The target is the histidine kinase domain of the sensor histidine kinase YhcY from Bacillus subtilis.

Target sequence: RLAQELHDSVNQMLFSVSLTAKAAKTLTKDENLQQMIDFIQNLSQDALAEMKALIWQLRPGGLEKGLAEAIKSYGALIGLKIIFTQKGCPVLTDEQEHMLWRVVQEALNNCKKHAGTDTAYVSLTASLCHAELDIIDHGAGFRYEAHAGLPSLGIKGMKERAEKAGAKFWIESALGTGTKLSIRLPLKS

Starting minibinder: MLEQLFDAFEQLFDLFERAIEERGRAVDARGARSSPSERQRVADAAERLPRVRRAFRRARRALL

Backbone model:
């Protein structure tokens, strides 16, 4: 009941923002005003995506449909098609699962904002003693060495969150080749 | 129009704040029956919502 009320409110707001932004953009050819409208629309869409993630986070019990469904649902919400693959069935702690969820959300946000593509690939592979989650896009990429002073990509926060949960985090990206973000976490044996 | 949008978002944030509080009370009422991850999810949600609200209020002040 509470979750449905929250879903309805978020969906109604998303619809209203979309209609208002479209109507406002047809009323002007001023580039500065159009950029302001786009900024408000993007801010609103980001906030509404965060609100949907909170609904999932507030659900009773553990993961009901699993991390894969949460990732696909989040991608659809922000306008990304998610191609999810999984090899193996790793048993993750609640802490590990929550960490992966938060890092994936930020990584998909980065893909939406910077990659210039509408598809992301997410794979979860379990080996004997590790699980690895990879988030891949074939978009524009970026030079991942010295330009960290640009728009916040949340890379430091993602790395800190992953390391706090005992995982390794790294990014591979270059101009014209896309971006691969990887998280490797230990499995109890 | 723009103020109405920001007011609507404030109402949405208030709704979520109440939902987080209600969920927290439900988890507390279950006591030892609640899992650590349920408490962590509620606590994390309580931290995330104010960040979104602050970003919106900052934008409202800039665009007033």
């Amino acid at each position: 009941r509470l979750a449905q009320e929250l879903h309805d409110s978020v969906n109604q707001m998303l619809f209203s923002v979309s209609l208002t932004a479209k109507a406002a953009k047809t009323l002007t050819k001023d580039e500065n005003l159009q950029q302001m409208i786009d900024f408000i629309q993007n801010l609103s869409q980001d906030a509404l995506a965060e609100m949907k993630a909170l609904i999932w986070q507030l659900r009773p019990g553990g993961l009901e449909k699993g991390l894969a469904e949460a990732i696909k649902s989040y991608g659809a919400l922000i306008g990304l098609k998610i191609i999810f693959t999984q090899k193996g069935c790793p048993v993750l702690t609640d802490e590990q699962e929550h960490m992966l969820w938060r890092v994936v959300q930020e990584a998909l946000n980065n893909c939406k904002k910077h990659a210039g593509t509408d598809t992301a690939y997410v794979s979860l592979t379990a080996s004997l003693c590790h699980a690895e989650l990879d988030i891949i896009d074939h978009g524009a990429g970026f030079r991942y060495e010295a330009h960290a002073g640009l728009p916040s990509l949340g890379i430091k926060g993602m790395k800190e969150r992953a390391e706090k949960a005992g995982a390794k985090f790294w990014i591979e990206s270059a101009l014209g080749t896309g971006t691969k973000l990887s998280i490797r976490l230990p499995l109890k044996s | 129009m723009l103020e109405q949008l920001f007011d609507a978002f404030e109402q949405l944030f208030d709704l979520f704040e109440r939902a987080i509080e209600e969920r927290g009370r439900a988890v507390d009422a279950r006591g030892a029956r609640s899992s650590p991850s349920e408490r962590q999810r509620v606590a994390d949600a309580a931290e995330r919502l104010p960040r979104v609200r602050r970003a919106f209020r900052r934008a409202r002040r800039a665009l007033l």

All structures and binding effects here are computed, not measured.

A62R changes an alanine in the binder's second helix that has no steady contact with the target. The mutation makes predicted binding stronger, and this variant becomes the current lead. Arg62 only grazes target Phe39, so the contacts do not explain the gain.

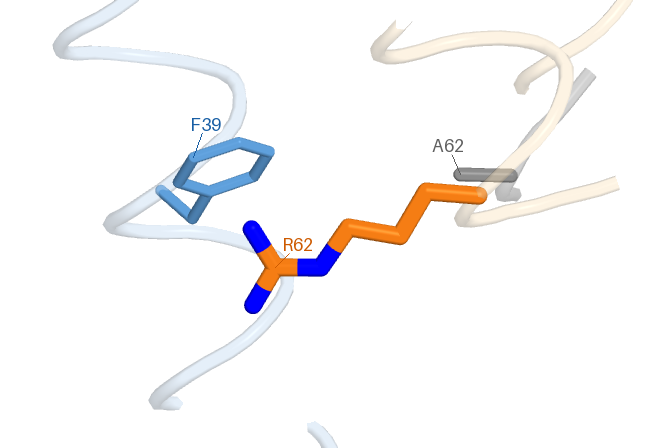
A62R beside target Phe39, with the old side chain in gray, the new one in orange and the target in blue. These views use one predicted model apiece and draw its polar contacts as dashes; some don't hold up in repeat predictions, and the text doesn't count them.

R41L replaces a helix 2 arginine that lies against target Gln57 and hydrogen-bonds to the backbones of target Gln57 and Arg59. With this mutation, recognition of the target is predicted to improve greatly, and it is kept. Leu41 retains its own backbone hydrogen bond to Gln57 and meets target Gly62, while binder Ser37 gains a hydrogen bond to the backbone of target Leu63. Leucine probably lets the helix settle against this target loop.

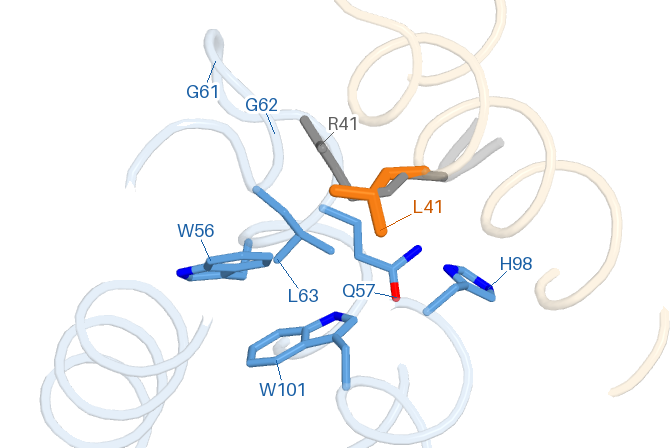
R41L among target Trp56, Gln57, Gly62 and Leu63.

F16I+Q40L+V52L+A59E alters both helices. In helix 1, Phe16 contacts target Leu6, Val10, Met51, Leu54 and Ile55. In helix 2, Gln40 touches target His98, Val52 target Ala47, Glu50 and Met51, and Ala59 target Phe39. The variant is a stronger predicted binder than the current lead and replaces it. On the target, Ile16 keeps Leu6, Met51 and Ile55, Leu40 adds Asp94, Leu52 keeps only Glu50, and Glu59 meets Leu43 and Gly149. Binder Phe9 also shifts toward target Ala47 and Met51, suggesting repacking that cannot be credited to any one mutation.

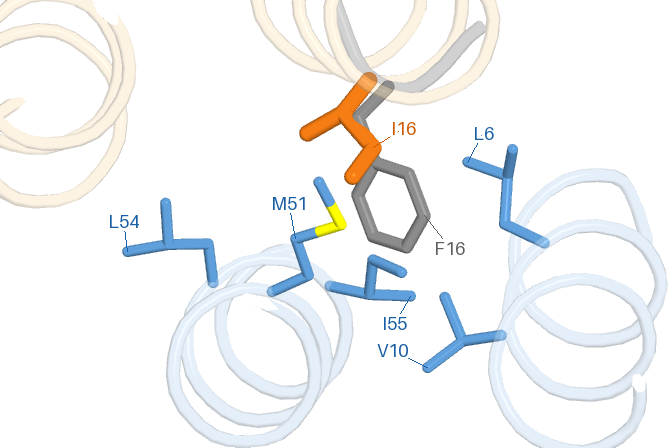
F16I among target Leu6, Val10, Met51, Leu54 and Ile55.

L41A shortens the leucine resting on target Gln57, Gly62 and Leu63. The predicted consequence for complex formation is a large loss, so Leu41 stays. Ala41 keeps the backbone hydrogen bond but none of the packing, which suggests that side-chain bulk matters here.

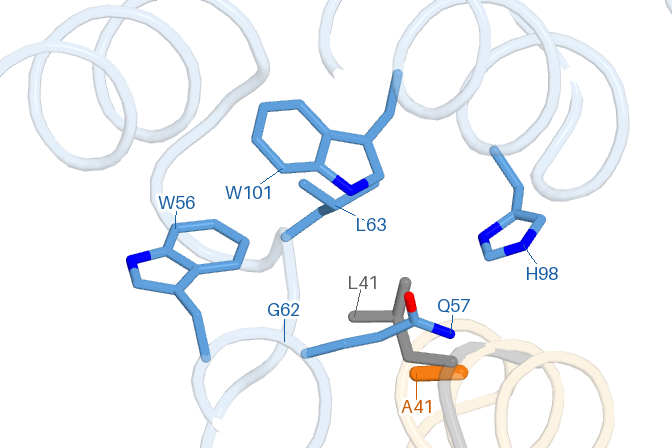
L41A among target Trp56, Gln57, Gly62 and Leu63.

A55L enlarges a helix 2 alanine that touches target Leu150. Predicted binding is about preserved, and the current lead stands. Leu55 finds no steady partner, so its extra bulk seems to go unused.

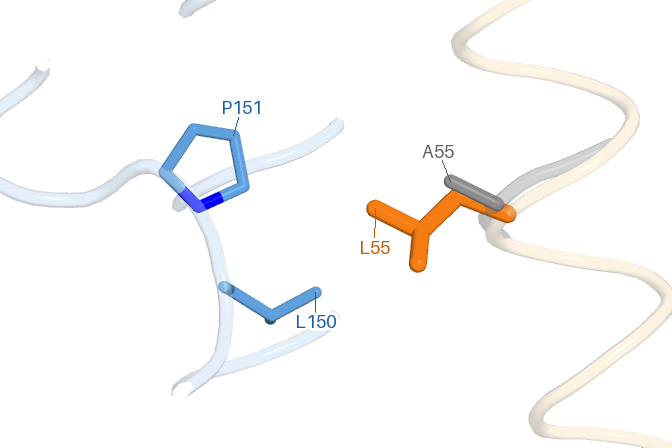
A55L near target Leu150 and Pro151.

F56G removes the helix 2 ring that covers target Leu43 and Ala47. This makes modelled binding weaker, and the mutation is dropped. Gly56 has no lasting target contact. Lost hydrophobic packing is the likely cause, and glycine may also loosen the helix.

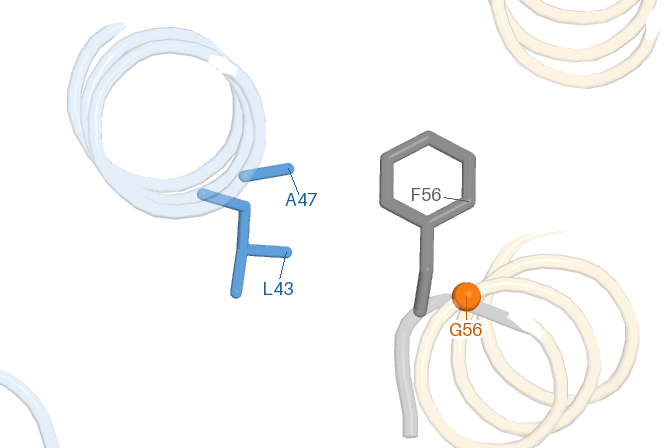
F56G beside target Leu43 and Ala47.

A8G+I16F+L41R+F56V changes Ala8, which brushes target Met13, Ile16 on target Leu6, Met51 and Ile55, Leu41 at the target loop, and Phe56 on target Leu43 and Ala47. Recognition is predicted to deteriorate sharply, and none is kept. Gly8 still brushes Met13, Phe16 regains its original contacts, and Val56 hardly reaches Ala47. Arg41 keeps leucine's partners and adds a salt bridge to target Glu64. Earlier single mutations point to positions 41 and 56, though this variant cannot separate them.

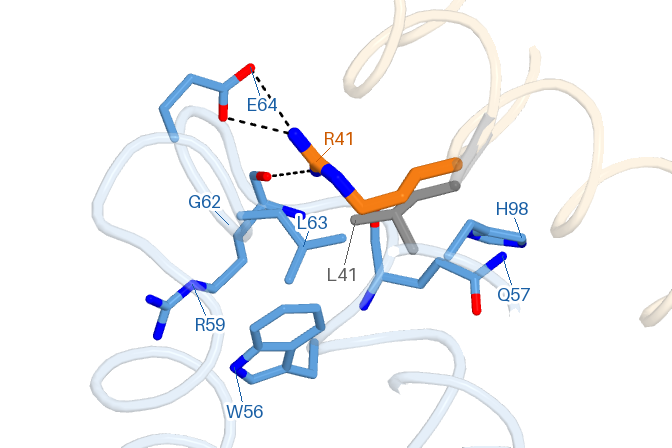
L41R among target Gln57, Gly62, Leu63 and Glu64.

S37T adds a methyl group to the helix 2 serine that hydrogen-bonds to the backbone of target Leu63. The variant is a weaker predicted binder than the current lead and is set aside. Thr37 keeps the bond and adds target Asp94, but binder Ala45 loses target Leu54. The branched side chain may nudge the helix out of position.

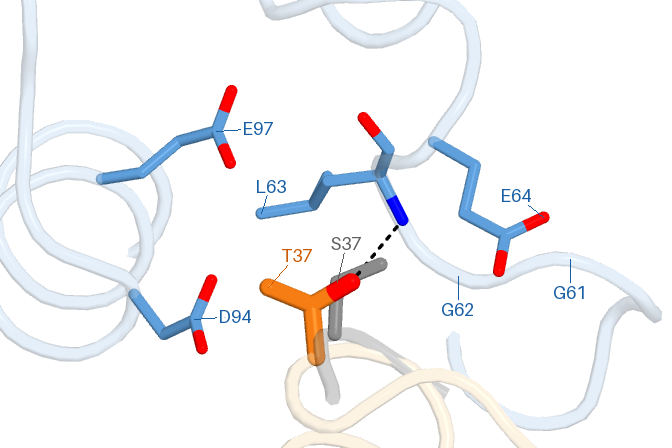
S37T among target Gly62, Leu63, Glu64 and Asp94.

L41R+L52V+F56V+E59A runs along helix 2, where Leu41 meets the target loop, Leu52 target Glu50, Phe56 target Leu43 and Ala47, and Glu59 target Leu43 and Gly149. The computed result for complex formation is a large loss, leaving the current lead in place. Arg41 holds only target Gln57, and binder Ser37 loses its bond to target Leu63. Val52 adds target Ala47, which Val56 only skims, and Ala59 touches target Phe39 and Leu43. A looser hold on the loop and the missing ring plausibly both contribute.

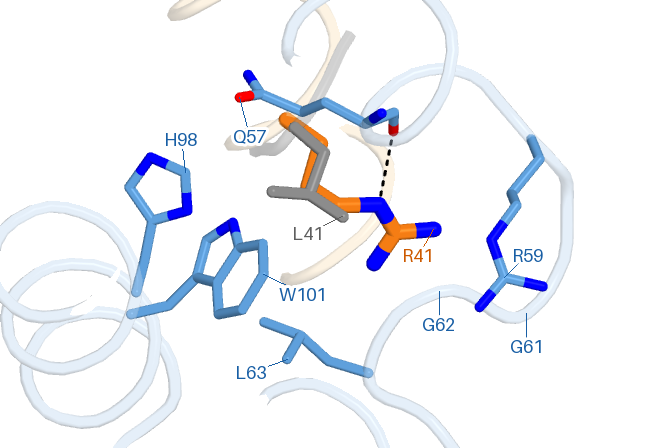
L41R among target Gln57, Arg59, Gly62 and Leu63.

L40R puts a positive charge where leucine lies against target Asp94 and His98. Modelled binding is essentially preserved, and Leu40 stays. Arg40 touches the same residues without forming a salt bridge, so its aliphatic stem may simply stand in for leucine.

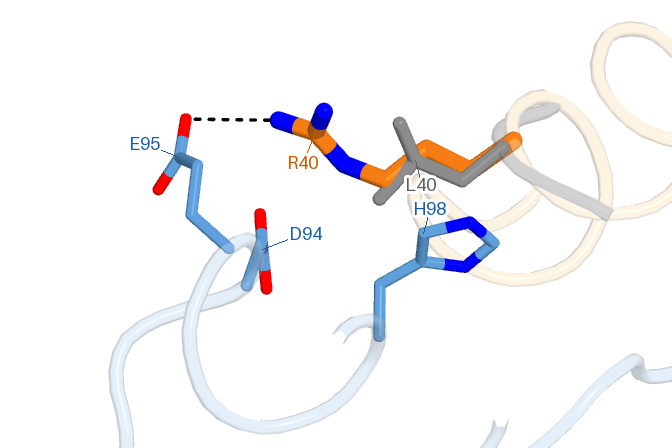
L40R near target Asp94, Glu95 and His98.

L5R replaces a helix 1 leucine in glancing contact with target Val17, Ile40 and Ser44. It makes predicted binding weaker and is not kept. Arg5 hydrogen-bonds to target Thr20, which probably does not repay placing a charge beside a largely nonpolar surface.

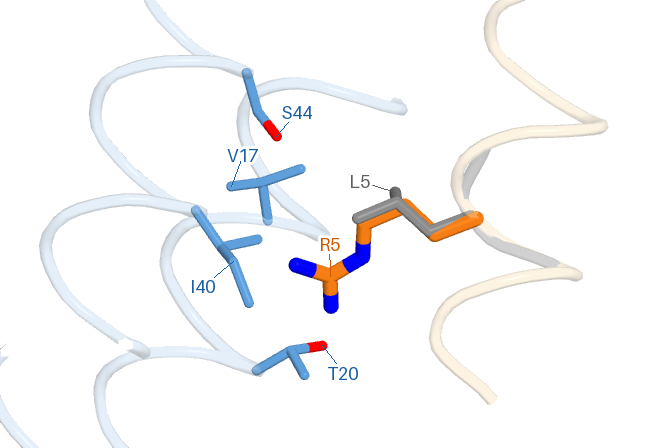
L5R among target Val17, Thr20, Ile40 and Ser44.

A19M+S35Y+P36Y+L52N changes Ala19 on target Leu2, the binder loop's Ser35, hydrogen-bonded to target Glu64, Pro36 on target Asp94, and Leu52 on target Glu50. Recognition is expected to deteriorate greatly, and the variant is dropped. Met19 spreads onto target Ala3, Leu6, Ile55 and Leu58, the tyrosines keep the old partners, and Asn52 hydrogen-bonds to Glu50. However, binder Ser37 and Ala45 lose their packing against target Leu63 and Leu54, respectively. Helix 2 may sit less well, though the mutation responsible is unclear.

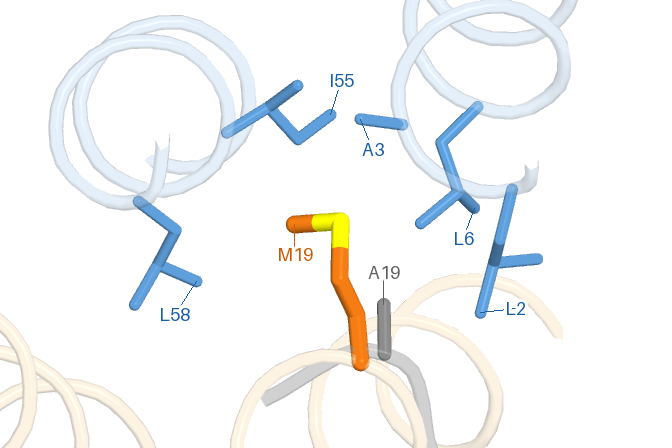
A19M among target Leu2, Ala3, Leu6, Ile55 and Leu58.

L12V shortens a helix 1 leucine nestled against target Val10, Met13 and Met51. The variant is computed to be a weaker binder than the current lead, so Leu12 remains. Val12 keeps both methionines but misses Val10. It probably fills this hydrophobic patch less fully, and valine is also less suited to a helix.

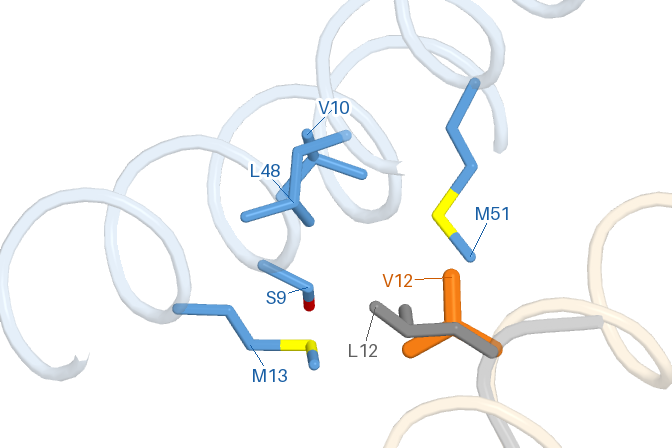
L12V among target Val10, Met13 and Met51.

L52Q makes the residue lying against target Glu50 polar. The predicted effect on complex formation is a loss, and Leu52 is retained. Gln52 still touches Glu50, while binder Ala45 loses target Leu54. The direct contacts explain little, but a nonpolar side chain may seat this stretch of helix better.

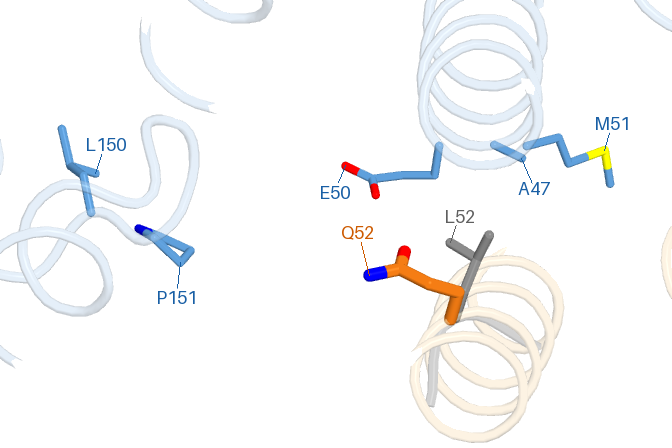
L52Q near target Ala47, Glu50 and Met51.

L12P+R23M+S35A+L40M changes Leu12 in its hydrophobic patch, Arg23 in helix 1, hydrogen-bonded to the backbone of target Leu58, Ser35 at target Glu64, and Leu40 on target Asp94 and His98. Predicted binding is greatly diminished, and the current lead stands. The variant cannot be placed reliably on the target, so its contacts are unknown. Proline disrupting helix 1 is a plausible cause, but is not tested alone.

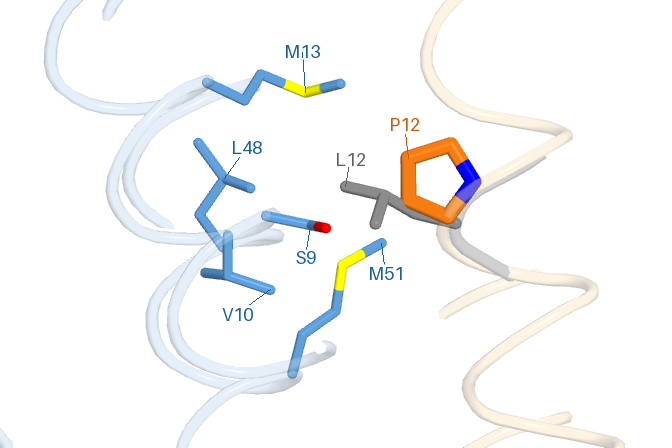
L12P laid onto the current lead's pose, near target Val10, Met13 and Met51.

I20H+S37N+L40I+F56Y replaces Ile20 on target Leu58, Ser37 at target Leu63, Leu40 on target Asp94 and His98, and Phe56 on target Leu43 and Ala47. Together they make predicted binding far weaker and are discarded. No trustworthy bound arrangement emerges. Crowding at position 37 and added polarity at 20 and 56 are possible causes.

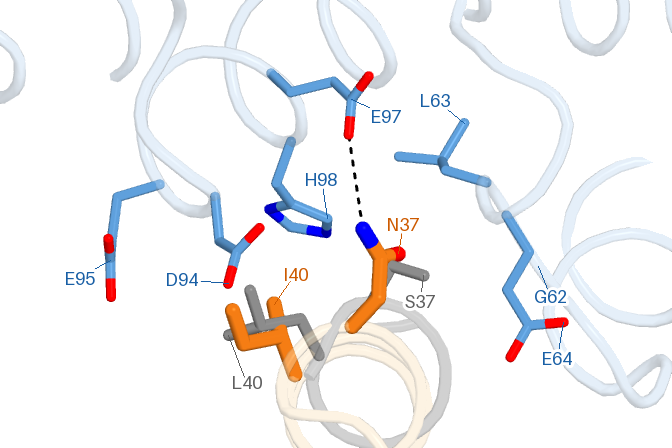
S37N+L40I near target Leu63, Glu64, Asp94 and His98.

R48L replaces a helix 2 arginine that forms a salt bridge with target Glu50, hydrogen-bonds to target Gln57 and Gln105, and lies against target Leu54 and the like-charged Arg102. Recognition is predicted to deteriorate severely, so Arg48 stays. The variant's position on the target is uncertain. The polar network is probably worth much more than any relief from charge repulsion.

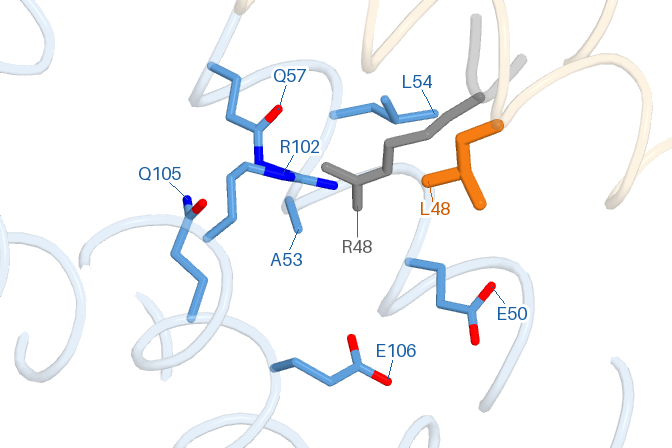
R48L among target Glu50, Leu54, Gln57, Arg102 and Gln105.

L49M exchanges a helix 2 leucine that touches target Leu54. The variant is about the same as the current lead in predicted binding and is not adopted. Met49 keeps that contact, suggesting that either hydrophobic side chain serves.

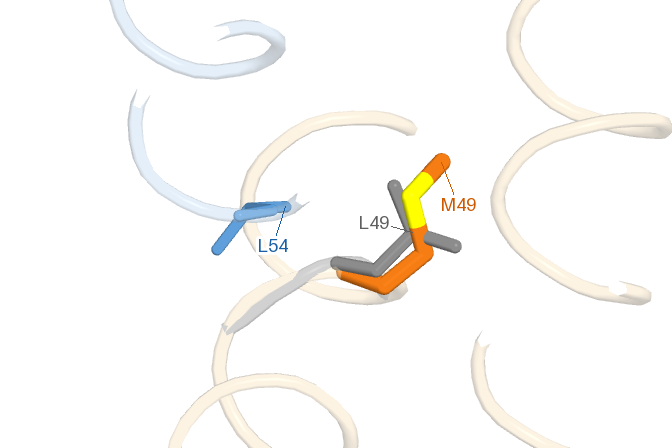
L49M beside target Leu54.

The best design overall carries F16I+Q40L+R41L+V52L+A59E+A62R. It is predicted to bind far better than the starting design, with a confidently modelled interface.

Final sequence: MLEQLFDAFEQLFDLIERAIEERGRAVDARGARSSPSERLLVADAAERLPRLRRAFRRERRRLL

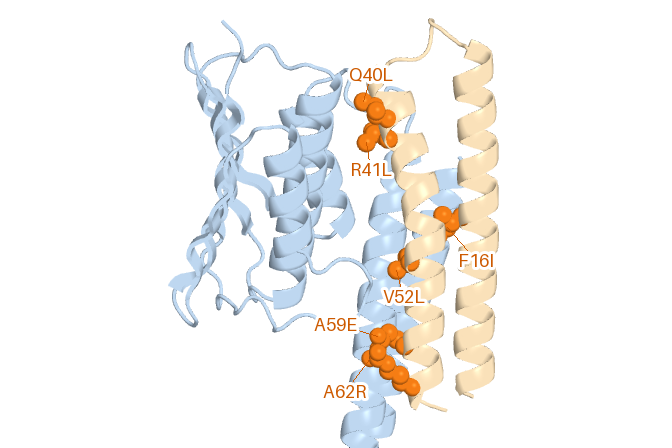
The whole final complex, with the target in pale blue, the binder in pale orange and the side chains that differ from the start as orange spheres.

The predictions favor a binder that covers the target's helices with hydrophobic side chains. In helix 1, Phe9, Leu12 and Ile16 surround target Met51 and Ile20 meets target Leu58, although only Leu12 among them is tested alone. In helix 2, they favor leucine over glutamine at 52 and a large nonpolar group at 56, over target Leu43 and Ala47. The largest single effects belong to binder Leu41, against target Gln57 and the following loop, and binder Arg48, linking target Glu50, Gln57 and Gln105. A small hydrogen-bonding serine suits position 37, and arginine helps at 62 for reasons the contacts leave open.

Binder positions 40, 49 and 55 tolerate the single mutations tried. The predictions argue against shrinking residues 12, 41 or 56, placing arginine at 5 or 41, branching residue 37, or trading Arg48 for leucine. An extra hydrogen bond or contact is not enough by itself to improve predicted binding.